# Designing a minibinder for a JAB domain-containing protein

The target is a JAB domain-containing protein from Pseudomonadota.

Target sequence: MWKHPFNPDSKILIEENVLNIFDRYRQNSPEKPESGGILLGYRRNYHIHIVDATAPQLHDRRSLFQFFRKDQLHQEYATKRWLNSGETVDYLGEWHTHPEQYPSPSILDKTEWRKIIQSQVNPMIFLIVGTHRDIWLGVGKGDNLLQASNILDF

Starting minibinder sequence: MAFQLVGQGRDGRWWLAGLSPEQRPEHAMTPEELLAQAETDEEREYLEASMATMSRLLREHRERQQ

A model of the two together, with the target as the first chain:
Amino acid sequence: MWKHPFNPDSKILIEENVLNIFDRYRQNSPEKPESGGILLGYRRNYHIHIVDATAPQLHDRRSLFQFFRKDQLHQEYATKRWLNSGETVDYLGEWHTHPEQYPSPSILDKTEWRKIIQSQVNPMIFLIVGTHRDIWLGVGKGDNLLQASNILDF
Amino acid sequence: MAFQLVGQGRDGRWWLAGLSPEQRPEHAMTPEELLAQAETDEEREYLEASMATMSRLLREHRERQQ
Repeated sequence: MWKHPFNPDSKILIEENVLNIFDRYRQNSPEKPESGGILLGYRRNYHIHIVDATAPQLHDRRSLFQFFRKDQLHQEYATKRWLNSGETVDYLGEWHTHPEQYPSPSILDKTEWRKIIQSQVNPMIFLIVGTHRDIWLGVGKGDNLLQASNILDF
Repeated sequence: MAFQLVGQGRDGRWWLAGLSPEQRPEHAMTPEELLAQAETDEEREYLEASMATMSRLLREHRERQQ
């Protein structure tokens, strides 16, 4: 569980099935390419509940150091999830993996995310999965990208 | 801006995915307005493909409700 960086009384929750997706694609060996997808779930004011995610698709561009989400199956999955939930499960942001234990965003990550943040009205979630269990989680709103704290961190 | 997701209303107007129902009327866009956000040909092609995907899925969903 994570504390929302723009509203300290609000929480960001990641369901176990999403954590299981991250574990599947974590770059925990030298031959694994970067992976990623979109995050889906609910917004309740500043509370965020991540309930689903997409995974790498055939037409995504992947290497050891790059993940570009370009396959239309991400759009297709998001649209189906939204329609089948009665328009309640929606797009929250994106995730990708880094080949480092304590992930942090690159300059390229921040540049690409800035475009998304500036075009969105709601706070957007950006999540980086490290080689072990560490996650970098950020929330973008307006001109700001702020890191969320894990509540179990001391 | 490549790789952003889209949504569409029944009136044919578009929004970036993730807007709440209350926000959609104020932020709804025409196809031209949405495509104007692309900075590269690749981003433009992605947005065009995304609009086609969404339009097809909405039509299929509507047909299943009949």

All structures here are predicted, and the binding outcomes are computed from them rather than measured.

## The strands and loop facing target D90

The substitution A17→Q, in the loop after the binder's second strand, is expected to help. Alanine rests against target Y91 and makes a backbone hydrogen bond to Q120. Glutamine keeps both and reaches the carboxylate of D90, a natural partner for its amide, although binder G18 gives up its backbone bond to that aspartate. The gain may come from the new bond or simply from a fuller side chain. This variant becomes the current lead.

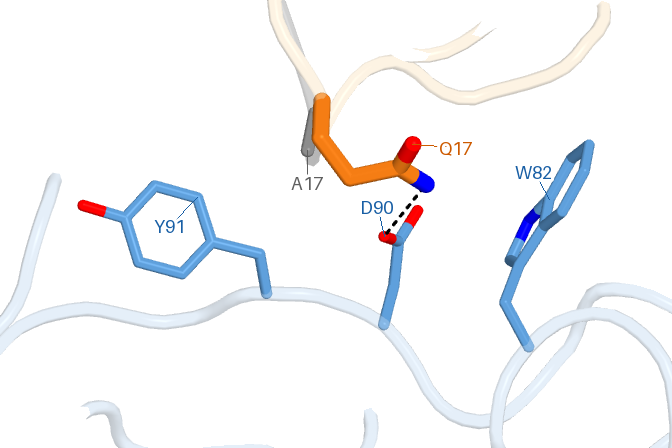
A17→Q beside target W82, D90 and Y91, with the old side chain in gray, the new one in orange and target residues in blue. Only one of the repeated predictions is pictured each time, with dashes for its possible hydrogen bonds; a bond that most other predictions lack is treated as absent in the text.

G7→Q, in the first strand, leaves predicted binding about the same. Glycine has no steady contact, whereas glutamine lies against target W82 and hydrogen-bonds to D90. Binder Q17 already serves that aspartate, so another donor may add little, and the salt bridges from binder R24 to target E87 and binder E43 to target K115 disappear. The current lead stands.

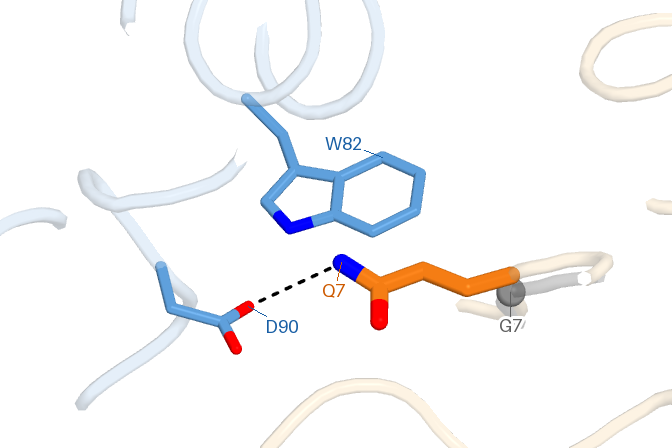
G7→Q with target W82 and D90.

Combining G7→Q + S50→A is also expected to make little difference. Q7 again meets target W82 and D90. In the third helix, alanine loses serine's side-chain hydrogen bond to target Q72 but retains the backbone bond and the contact with Q75. Since G7→Q alone is neutral too, the serine hydroxyl appears dispensable. Neither substitution is carried forward.

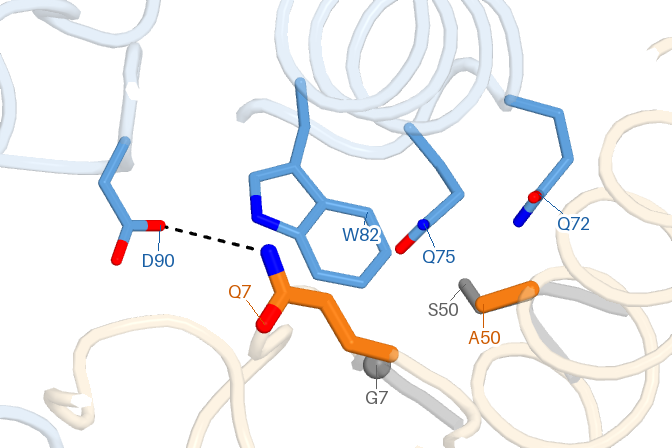
G7→Q + S50→A with target Q72, Q75, W82 and D90.

With Q17→L + L57→M, predicted binding again holds level. Leucine cannot hydrogen-bond to target D90, but it preserves the Y91 and Q120 contacts, and binder G18 recovers its bond to D90. In the third helix, methionine covers target E76, T79 and K80 just as leucine does. A polar side chain at 17 therefore seems optional, at least in this pairing. The current lead is retained.

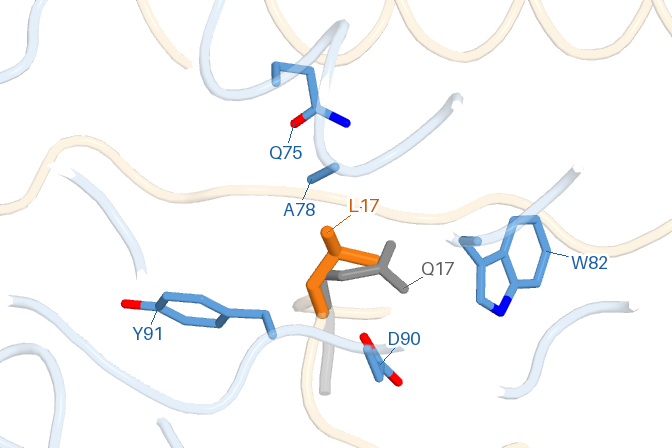
Q17→L among target Q75, A78, W82, D90 and Y91.

## The N-terminal loop and third helix

A2→F + E43→L is expected to hurt. Near the N-terminus, alanine only grazes target R69 and E94, while phenylalanine settles against K115 and I116. In the third helix, leucine removes glutamate's salt bridge to target K115 and finds no steady partner. Exchanging a charge pair for nonpolar contact may be a poor trade, but other variants lose that bridge without penalty, so the cause is uncertain. The pair is dropped.

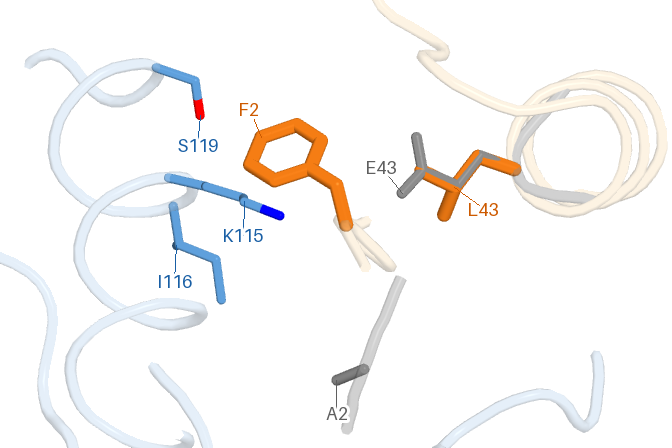
A2→F + E43→L near target K115, I116 and S119, with the old binder laid onto the new pose.

Predicted binding also suffers with M54→Q + L57→Q. These third-helix residues face a target helix, M54 against T79 and W82, and L57 against E76, T79 and K80. Both glutamines hydrogen-bond to T79, and Q57 also bonds to the backbone of E76, but their contacts with W82 and K80 are gone. Burying an amide means stripping away its water, so the new bonds probably fail to repay the lost hydrophobic contact. The current lead keeps methionine and leucine.

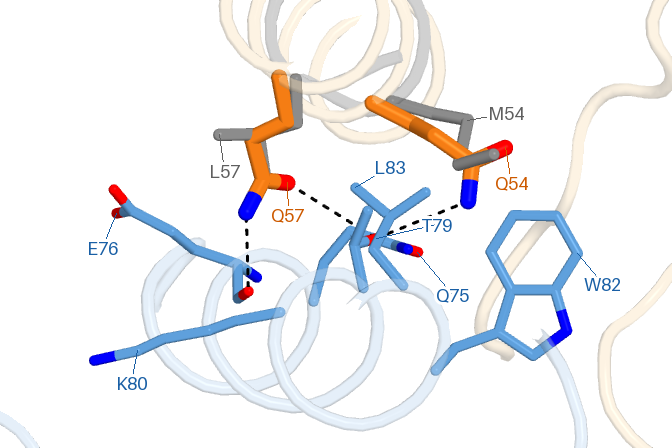
M54→Q + L57→Q along target Q75, E76, T79, K80, W82 and L83.

The variant F3→L + L58→E is expected to hurt as well, and is set aside. In the N-terminal loop, leucine preserves phenylalanine's backbone bond to target R69 and its contact with K70, and adds F68. In the third helix, glutamate only brushes target L83, as leucine does. A charge beside that nonpolar residue could be costly, but the contacts offer no clear explanation.

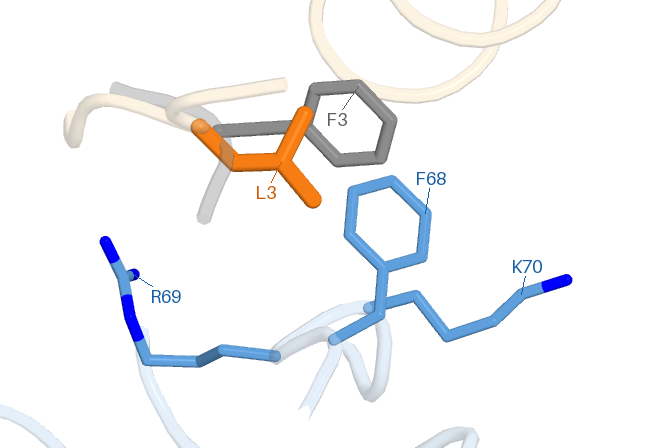
F3→L with target F68, R69 and K70.

Q4→T + L58→Y likewise weakens predicted binding. In the N-terminal loop, glutamine lies against target I116 and hydrogen-bonds to S119; the shorter threonine trades both for a bond to Q120. Tyrosine at 58 makes fuller contact with target L83, while binder E43 loses its bridge to K115. Either shorter reach at 4 or added bulk at 58 might be responsible, and neither is kept.

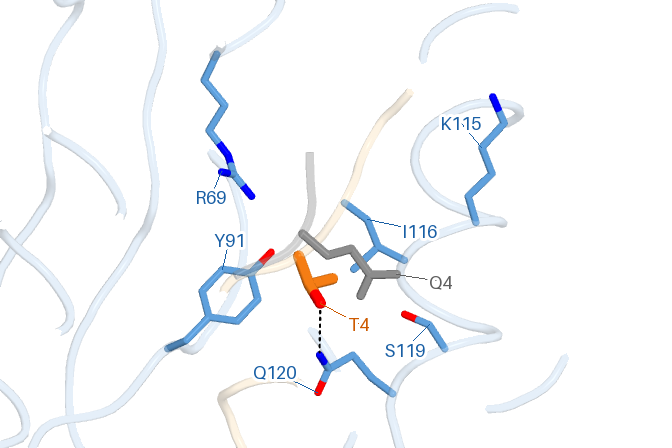
Q4→T among target R69, Y91, K115, I116, S119 and Q120.

Together, Q4→K + H61→Y are expected to hurt. Lysine gives up glutamine's hold on target I116 and S119, making only glancing contact with Q75 and S119. Late in the third helix, tyrosine meets target L83 much as histidine does, and binder Q17 loses its bond to D90. The disrupted contacts at position 4 are a plausible cause, though the pairing prevents a firm assignment. The current lead is unchanged.

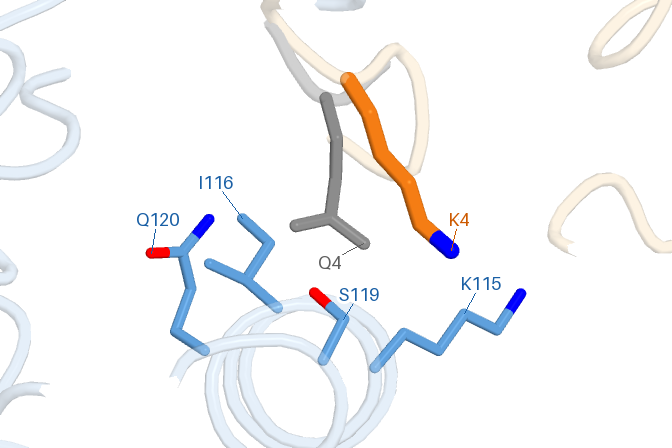
Q4→K near target K115, I116, S119 and Q120.

On its own, L58→F is expected to hurt. Phenylalanine engages target W82 and L83, where leucine hardly reaches L83. However, binder W15 loses W82, and Q4 loses I116 and S119, even as Q17 gains contact with S119 and Q120. The ring may displace W15 and shift the binder, showing how a locally attractive contact can cost others. Leucine stays.

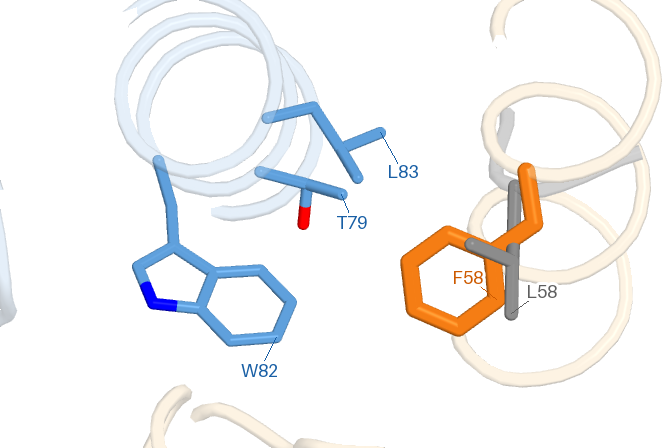
L58→F beside target T79, W82 and L83.

## The edges near target K70, K115 and L83

For V6→S + E42→Y, the prediction is weaker binding. In the first strand, valine's backbone bond to target Q75 gives way to a serine bond to D90. In the third helix, glutamate's salt bridges to target R61 and K70 are replaced by tyrosine contacts with F68 and K70 and a bond to the R69 backbone. Binder F3 loses R69 and K70, while A2 and Q4 find new partners. The lost charge pairing or the rearranged N-terminal segment could explain the result, and the variant is not adopted.

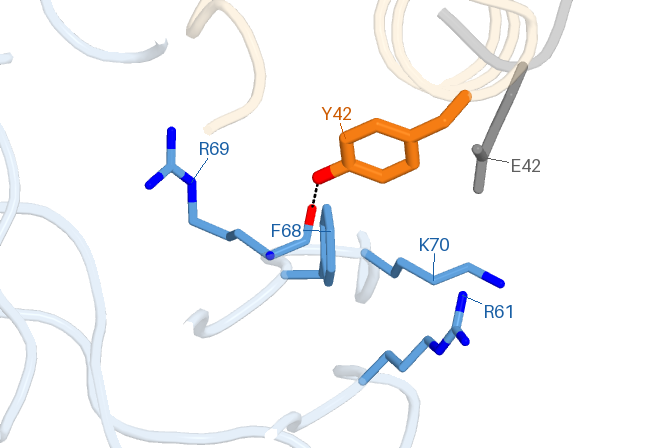
E42→Y with target R61, F68, R69 and K70.

L16→R + Q17→R is expected to be roughly neutral. At 16, in the second strand, arginine largely loses leucine's contact with target S119. Arginine at 17 leaves D90 and Y91 to lie along K115, I116 and S119, keeping the backbone bond to Q120. Other contacts shift too: binder W15 leaves target W82, and L19 gains A78. Gains and losses apparently balance, so the current lead remains.

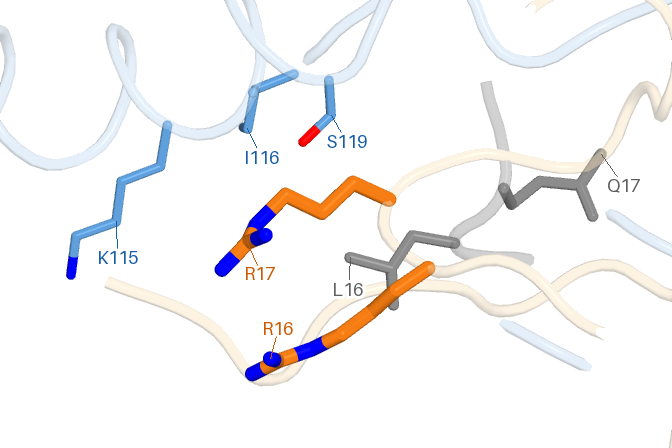
L16→R + Q17→R near target K115, I116 and S119, with the old binder laid onto the new pose.

At the N-terminus, M1→F is expected to hurt. Methionine makes fleeting contact with target F68, R69 and E112, and phenylalanine has no steady partner at all. An exposed ring offers little to an interface, but such small contact changes do not readily explain the decline. Methionine is kept.

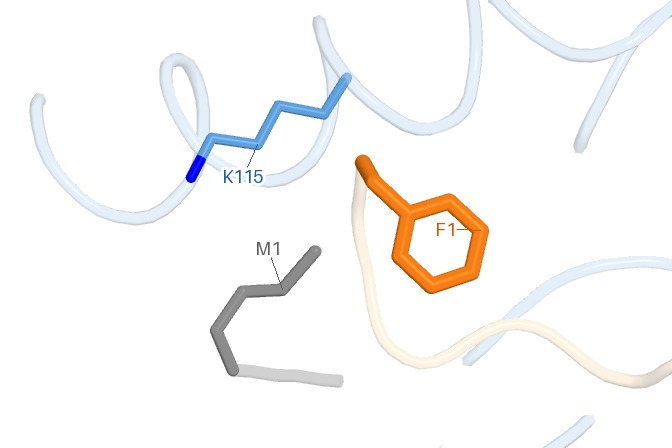
M1→F near target K115, with the old binder laid onto the new pose.

No appreciable change in binding is expected from H61→W. Tryptophan rests on target L83 as histidine does, while binder L58 gains contact with L83 and E42 with K70. The larger ring finds no additional partner, suggesting that this end of the helix tolerates bulk without rewarding it. The current lead keeps histidine.

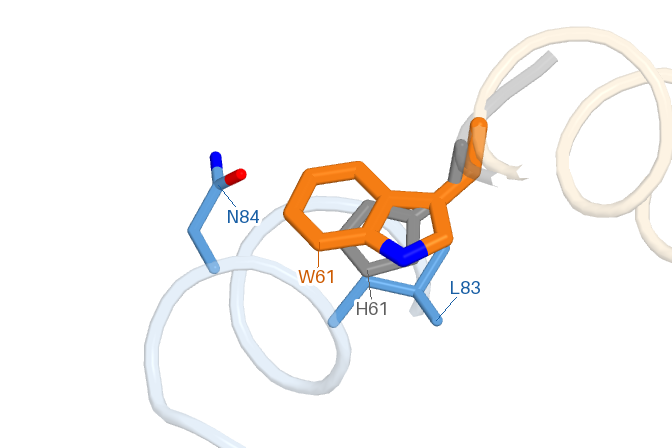
H61→W beside target L83 and N84.

A38→E, in the loop before the third helix, is expected to hurt. Neither residue makes steady contact with the target, and the only contact change is a new backbone bond from binder Y46 to target Q72. The contacts do not account for this outcome, and alanine remains.

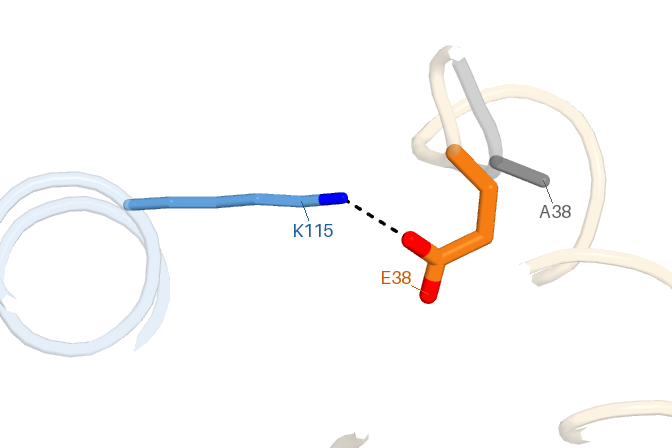
A38→E with target K115.

## Binder positions 7 and 17

G7→Q + Q17→A is expected to help. Q7 lies against target W82 and hydrogen-bonds to D90, where glycine offers nothing steady. The restored alanine gives up its predecessor's D90 bond but keeps Y91 and Q120. Elsewhere, binder L5 gains target R69, and E43 loses K115. Because G7→Q is neutral while Q17 is present, its value depends on position 17. The glutamines may compete for the space around D90, with position 7 the better placed because it also covers W82. This variant becomes the current lead.

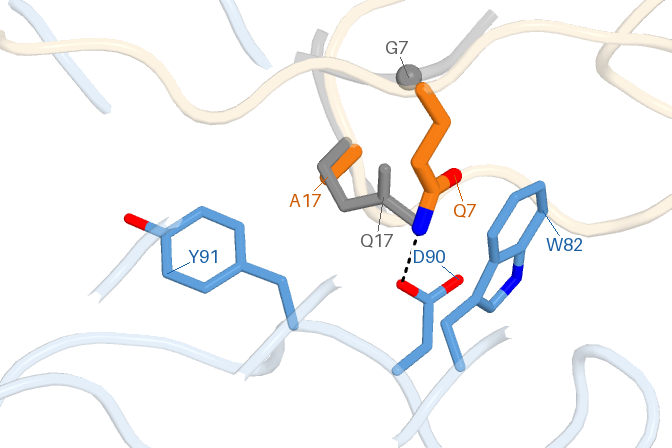
G7→Q + Q17→A with target W82, D90 and Y91.

## The resulting complex

That variant is the best design overall. It differs from the start only by G7→Q, yet its computed binding is far better, and its interface is predicted with confidence.

Final minibinder sequence: MAFQLVQQGRDGRWWLAGLSPEQRPEHAMTPEELLAQAETDEEREYLEASMATMSRLLREHRERQQ

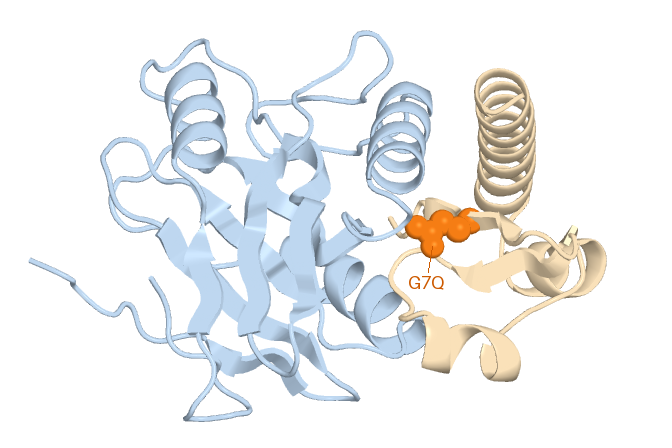
The whole final complex, with the target in pale blue, the binder in pale orange and the side chain that differs from the start as orange spheres.

## What this target wants from a binder

The predictions favor glutamine at binder position 7, spanning target W82 and D90, paired with a small alanine at 17. Around it, nonpolar side chains carry much of the modelled interface: binder L5 against target I38, R69, Q75 and Y91, W15 against W82, and L19 against V121. Backbone hydrogen bonds from binder positions 3, 6, 17 and 18 secure this region.

Along the third helix, the predictions favor hydrophobic residues at 54 and 57, covering target E76, T79, K80 and W82. Methionine appears acceptable at 57, alanine at 50 and tryptophan at 61. Binder Q4, bonding to target S119, and E42, pairing with K70, seem worth keeping, although their replacements occur only alongside other substitutions.

The predictions disfavor glutamines at both 54 and 57, phenylalanine at 1 or 58, and glutamate at 38. Tyrosine and glutamate at 58 are also suspect, on evidence from paired substitutions. Throughout, an added contact is best judged together with the contacts it displaces.